Replacements in an antibody Fv against UPF0473 protein GXX53_01210

The target was UPF0473 protein GXX53_01210 from a Tissierellia bacterium.

Target sequence: MRDKIVLLDEMGNEVEFEVVMKFGLDDSDYAVLLPVDDLENEMFLRFEIDENGKPILVPLDEYDKEYEVVKETYEEFKRERLQ

Starting Fv, numbered sequentially along each chain: VH: EVQLQQSGAELVKPGASVKLSCTASGFSYISTDVHWVKQRPEQGLEWIGRIDLRSGIKKYDPKFQGKATITADTSSNSAYLQLSSLTSEDTAVYYCSRDALRYFMAYWGQGTLVTVSA VL: DIQMTQSPSSLSASLGGKVTITCKASQDVGNRVAWYQHKPGKGPRLLIHYASKLAPGIPSRFSGSGSGRDYSFSISNLEPEDIATYYCLQRGPPVTFGGGTKLEIK

Co-folded model of the target and the binder:
Amino acid sequence: MRDKIVLLDEMGNEVEFEVVMKFGLDDSDYAVLLPVDDLENEMFLRFEIDENGKPILVPLDEYDKEYEVVKETYEEFKRERLQ
Amino acid sequence: EVQLQQSGAELVKPGASVKLSCTASGFSYISTDVHWVKQRPEQGLEWIGRIDLRSGIKKYDPKFQGKATITADTSSNSAYLQLSSLTSEDTAVYYCSRDALRYFMAYWGQGTLVTVSA
Amino acid sequence: DIQMTQSPSSLSASLGGKVTITCKASQDVGNRVAWYQHKPGKGPRLLIHYASKLAPGIPSRFSGSGSGRDYSFSISNLEPEDIATYYCLQRGPPVTFGGGTKLEIK
Repeated sequence: MRDKIVLLDEMGNEVEFEVVMKFGLDDSDYAVLLPVDDLENEMFLRFEIDENGKPILVPLDEYDKEYEVVKETYEEFKRERLQ
Repeated sequence: EVQLQQSGAELVKPGASVKLSCTASGFSYISTDVHWVKQRPEQGLEWIGRIDLRSGIKKYDPKFQGKATITADTSSNSAYLQLSSLTSEDTAVYYCSRDALRYFMAYWGQGTLVTVSA
Repeated sequence: DIQMTQSPSSLSASLGGKVTITCKASQDVGNRVAWYQHKPGKGPRLLIHYASKLAPGIPSRFSGSGSGRDYSFSISNLEPEDIATYYCLQRGPPVTFGGGTKLEIK
């Protein structure tokens, strides 16, 4: 069973996600999440430390090169696991 | 309750510039993009561009590079669209739109009419 | 740029009926397609996201489907409030809209 986490949406409502995969690239750690009620819409996030020293997940900007690299890395891992 | 409030209608002369605003209220999570969309009279919707409120990174449709400038002020939860060197082709309703955590361009302002008239 | 070719540009249908609108992308867009309703004097309203998923609060008589380059949107059991212009969108960059479909109810 996959781990589950809760994020707050833009209105402050709790939204539950499954953690599909975690991996590191360069000096950053990433997570791939799926909403528990939408299992086809992967979200890509970077682990960060907030101003208070607490770990947080920050969504990647899908118009950024980082997003493209992280998404391709996930798709490559996903292909490898299915073999 | 999430709301996007846009600035009021503008009547401007050709060659001038105008700056439109879009202020969000009711948001608890600020890492979403703000988009600007143009609709000329009796025409479809055209995406102008967007700004990522966290990073400040902007993207524009090439058609609007040089015409449109998108900025933001995160302290007031506001985004702006500046249109320069106005012509009659700039007469349109301009919408702001904002992503939700799970939904693309989920929230929309009421639109701001810009009329460019000699 | 990815082009979204939306058809038809207008249509007329009866109350209680069903209509279908299509969008064809110039390349594979990976189901990153949304559908919006737009009425005069208001901002657009999100109906369908990720090709087939209902947005919050949207009645199930609205539906979407498709994959790759070919996407469809349907309204069943048409009501008078459905008089509007409908747009498909792909998320870009740049974001592009279909040309729109004006729906009238006769």

All structures and all judgments of binding were computed, not measured.

The first step, heavy Y29M+L101H+R102P, pushed predicted binding downward. Heavy Y29 had rested against target E10 and P59, heavy L101 against target D9, F17 and M43, and heavy R102 had formed a salt bridge with target D37. The variant could not be placed reliably, and no single replacement could be blamed.

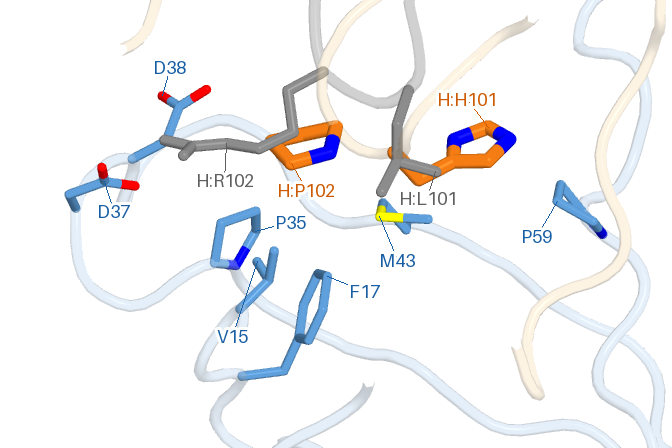
Heavy L101H+R102P near target F17, D37 and M43, with old side chains gray, new ones orange and target residues blue. These views use one predicted model apiece and draw its polar contacts as dashes; some don't hold up in repeat predictions, and the text doesn't count them.

Heavy A100V brought a predicted loss of affinity. This CDR-H3 alanine had only grazed target E10. There may have been no room for a branched side chain, though the variant's pose was too uncertain to tell.

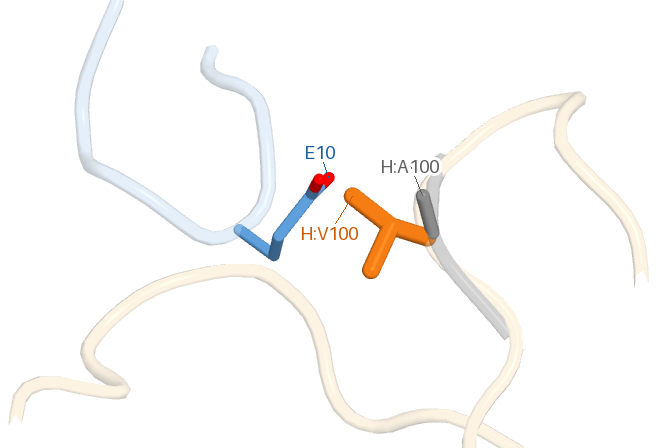
Heavy A100V laid onto the earlier pose, beside target E10.

With heavy D33H, the Fv was predicted to bind more tightly. The CDR-H1 aspartate had sat close to target D61, acid against acid, whereas histidine touched D61 and hydrogen-bonded to it. Removing the repulsion plausibly helped, and this became the best design so far.

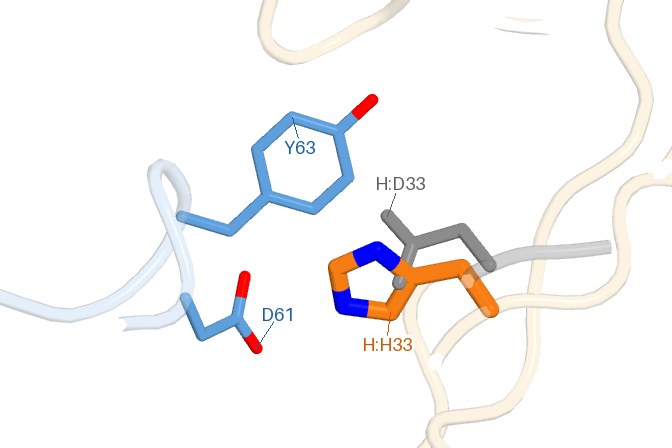
Heavy D33H with target D61 and Y63.

Light R91P+G92L was strongly unfavorable for modelled binding. In CDR-L3, light R91 had made a salt bridge with target E62 and a backbone hydrogen bond to target Y63, which light G92 brushed. No dependable pose emerged. Proline removes the charge, and both replacements restrict the backbone, so either could have disturbed the loop.

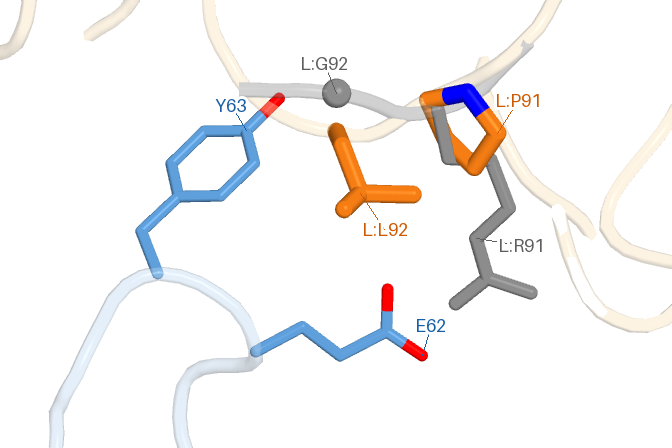
Light R91P+G92L laid onto the earlier pose, beside target E62 and Y63.

Heavy S28T+Y29D+S31F moved predicted binding upward and was carried forward. Heavy T28 kept the serine's backbone pairing with target E10, added hydrogen bonds to the backbone of target D9, E10 and G12, and touched target M11. Heavy D29 retained the tyrosine's contact with E10 but not D9, while heavy F31 just reached target I56 and P59, where serine had made no steady contact. The added hydrogen bonds were a plausible cause, but none of the three replacements was tested alone.

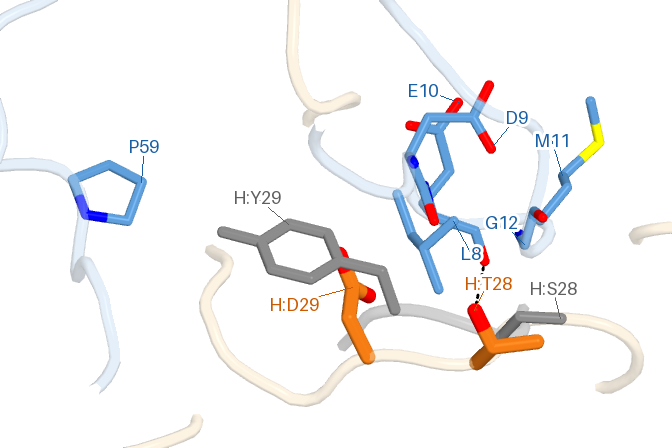
Heavy S28T+Y29D with target D9, E10, M11 and G12.

For heavy G26W, the prediction was lower affinity. Glycine had skimmed target E10 and M11, and tryptophan only skimmed E10. Nearby, heavy T28 lost its hydrogen bonds to the E10 backbone and its contact with M11, suggesting that the bulky ring unsettled CDR-H1.

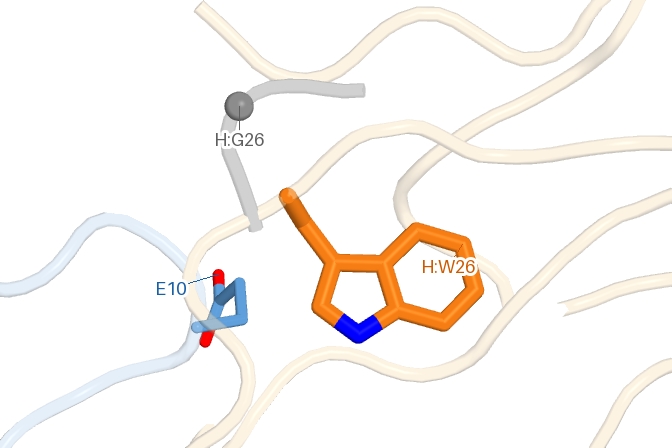
Heavy G26W beside target E10.

Once heavy F27Y+Y107W and light Y50R were introduced, the Fv was expected to bind much more loosely. Heavy Y27 met target E10 as phenylalanine had, but heavy W107 gave up the tyrosine's hydrogen bond and contact with E10 and lay against target M11. Heavy V2 and T28 both lost M11, and T28 lost its bond to target G12. Light R50 gained a salt bridge with target D38 and a hydrogen bond to target N41, which apparently could not offset the disruption around E10.

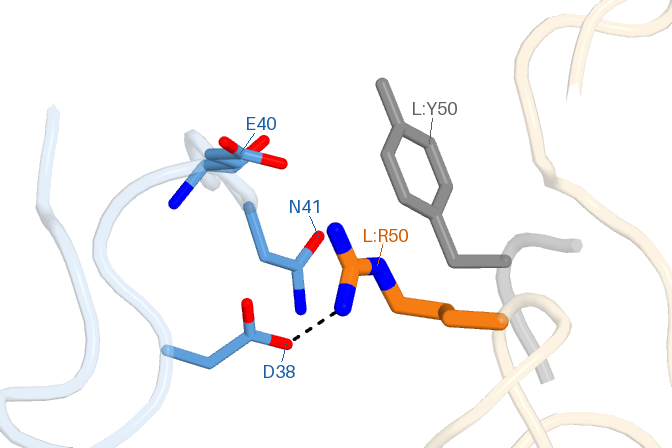
Light Y50R with target D38, E40 and N41.

Heavy R102N was highly unfavorable for predicted binding. Arginine had lain against target F17 and P35 while forming the salt bridge with target D37. The shorter, neutral asparagine lost that bridge and only brushed target F17, P35, N41 and M43. This CDR-H3 position seemed to need both reach and a well-placed charge.

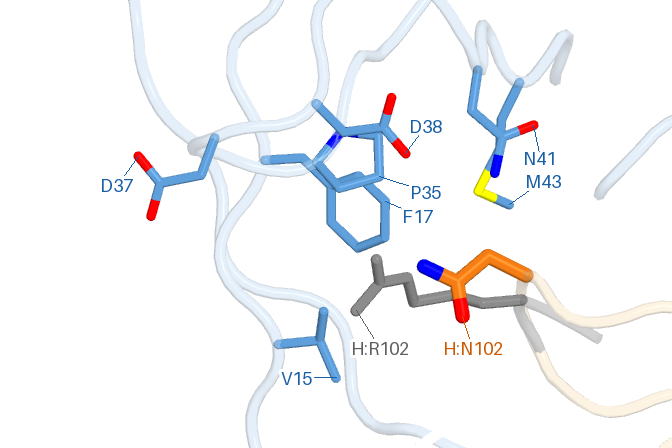
Heavy R102N with target F17, P35, D37, N41 and M43.

Heavy R98D+F104Y with light Y50H sent computed binding sharply downward. Heavy R98 had been marginally in contact with target E10, heavy F104 marginally with target E62 and Y63, and light Y50 had leaned on target N41. Reversing a charge near E10 was a possible cause, but the model gave no trustworthy pose to check.

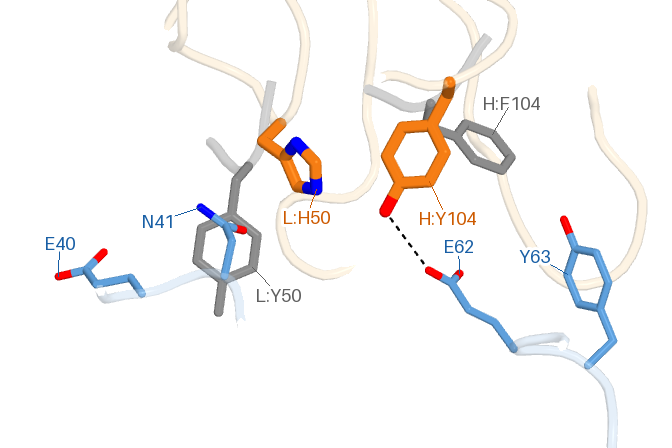
Light Y50H and heavy F104Y with target N41, E62 and Y63.

Light Y50N gave a predicted gain of affinity and was kept. The CDR-L2 tyrosine had simply rested against target N41; asparagine held that contact and added a hydrogen bond, as two amides readily can. Light K53 also came against target D38, although heavy W47 lost touch with target Y63.

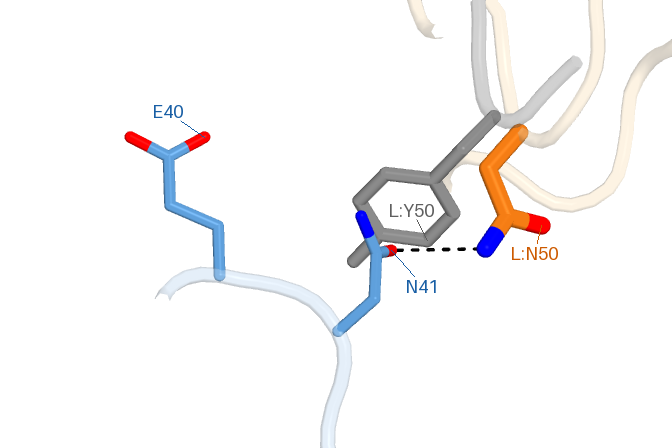
Light Y50N with target E40 and N41.

With heavy R54Q and light P93T, the modelled Fv bound far more loosely. In CDR-H2, heavy R54 had formed a salt bridge with target E48 and touched target V58, despite lying near positive target R46. Glutamine kept only a faint contact with V58. Light T93 hardly reached target Y63, which proline had sat against, and heavy K59 lost Y63 too. Either site could have driven the drop.

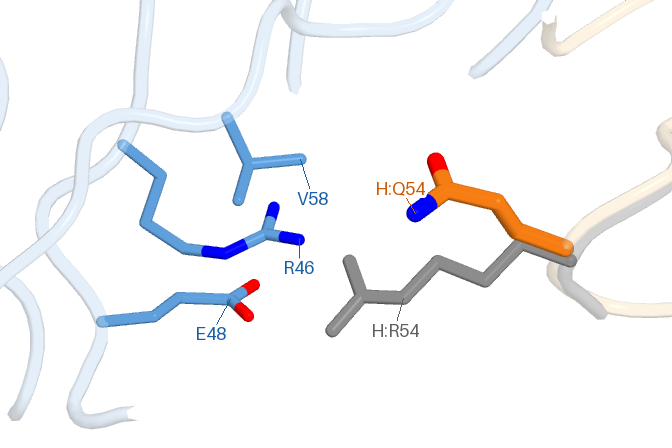
Heavy R54Q with target R46, E48 and V58.

Heavy H33P was roughly neutral for predicted binding and was not adopted. Histidine had been touching target D61; proline made no steady target contact, although heavy D52 now met D61. This suggested that the earlier gain at heavy position 33 owed more to removing the acid than to any bond from histidine.

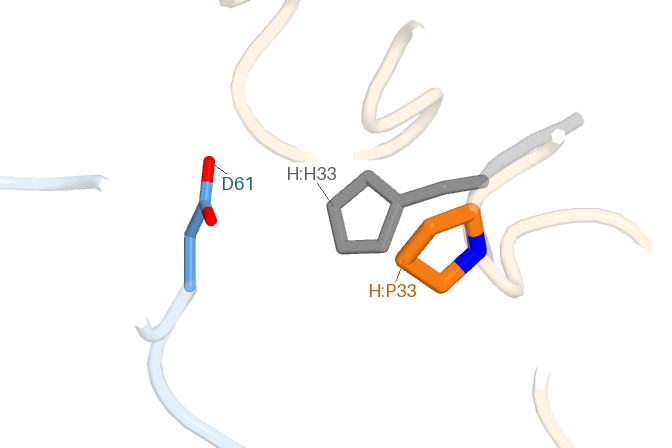
Heavy H33P near target D61.

Heavy A106Q moved predicted binding in neither direction, and alanine stayed. Neither side chain made steady contact with the target, which probably explained the tolerance at this CDR-H3 position.

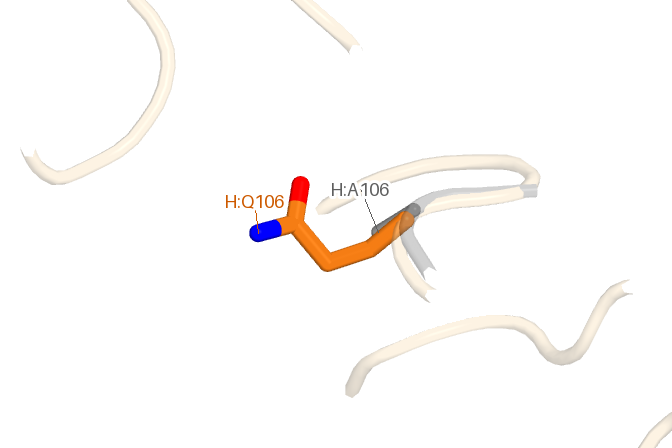
Heavy A106Q, with no target residue close enough to be drawn.

Heavy G26M+D29M+R102K produced a large predicted loss of affinity. Heavy M26 grazed target E10 and M11 as glycine had. Heavy M29 removed the aspartate's charge clash with E10, but also its contact, and heavy T28 lost its bond to target G12. Heavy K102 touched target V15 and P35 yet made no salt bridge with target D37. Positive charge alone thus did not preserve the bridge, though the drop could not be assigned to lysine alone.

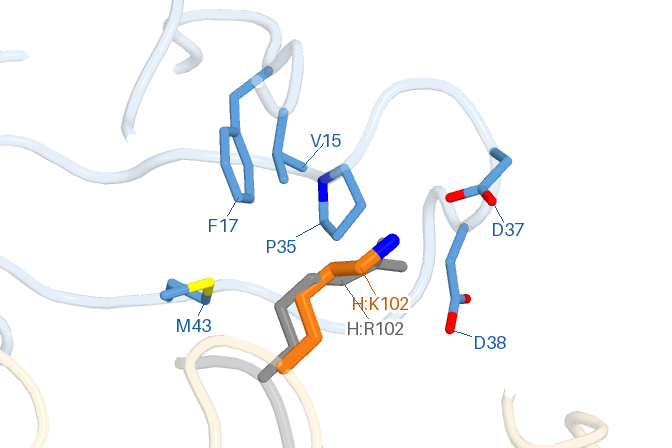
Heavy R102K with target V15, P35 and D37.

Carrying heavy D29H and light N50Y, the Fv was expected to bind more weakly. Heavy H29 relieved the charge clash with target E10 but only skimmed target L8, D9 and E10. Light Y50 still touched target N41 without the hydrogen bond, and a new salt bridge from light K53 to target E40 did not rescue the variant. The result agreed with the earlier preference for asparagine, leaving histidine's share unknown.

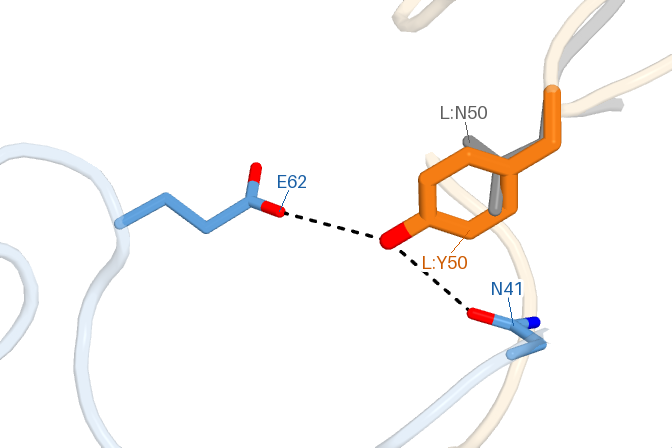
Light N50Y with target N41 and E62.

Heavy D52V+A100G was favorable for predicted binding and was retained. In CDR-H2, valine replaced another acid close to target D61 and scarcely touched it. Glycine reduced the alanine's contact with target E10 to a light one, and heavy W47 regained target Y63. Relief of repulsion would echo heavy D33H, and a benefit from glycine would fit the poor showing of heavy A100V, but the two effects were not separated.

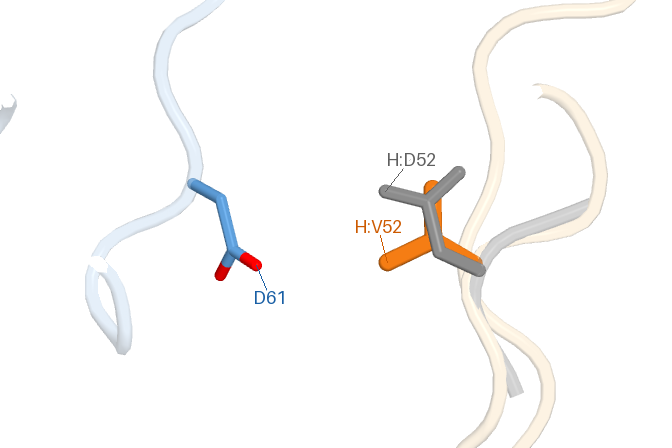
Heavy D52V beside target D61.

The best design overall combined heavy S28T+Y29D+S31F+D33H+D52V+A100G with light Y50N. It had a confidently modelled interface and was predicted to bind far better than the start.

Final sequence: VH: EVQLQQSGAELVKPGASVKLSCTASGFTDIFTHVHWVKQRPEQGLEWIGRIVLRSGIKKYDPKFQGKATITADTSSNSAYLQLSSLTSEDTAVYYCSRDGLRYFMAYWGQGTLVTVSA VL: DIQMTQSPSSLSASLGGKVTITCKASQDVGNRVAWYQHKPGKGPRLLIHNASKLAPGIPSRFSGSGSGRDYSFSISNLEPEDIATYYCLQRGPPVTFGGGTKLEIK

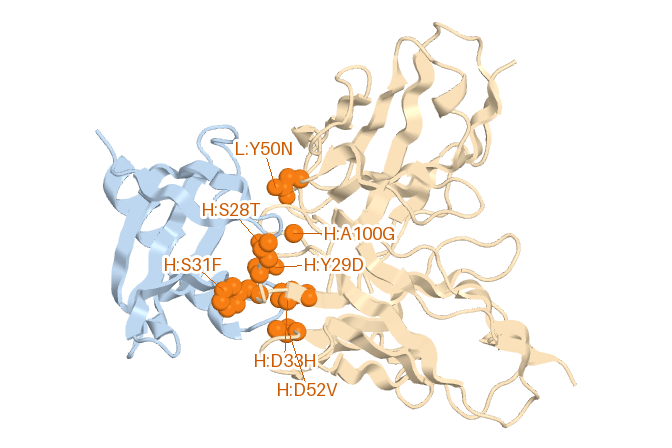
The final complex, with the target pale blue, the binder pale orange and side chains that differ from the start as orange spheres.

The predictions favored a close hold on the target's D9 to G12 stretch, with heavy T28 bonding to its backbone, heavy Y107 bonding to E10, and heavy L101 lying against target F17 and M43. The best design also paired arginines with target acids: heavy R102 with D37, heavy R54 with E48, heavy R50 with D61 and light R91 with E62. Of these, only heavy R102 was tested alone, and heavy R50 was never varied. Target N41 favored a small amide at light position 50, while target Y63 was held by heavy W47, R50 and K59 and light P93.

The predictions argued against acids facing target D61, against added bulk at heavy positions 26 and 100, and against giving up the arginine salt bridges. Like charges did not rule a design out, however: heavy D29 remained beside target E10, and both variants that removed it, each alongside other replacements, were predicted to bind less well.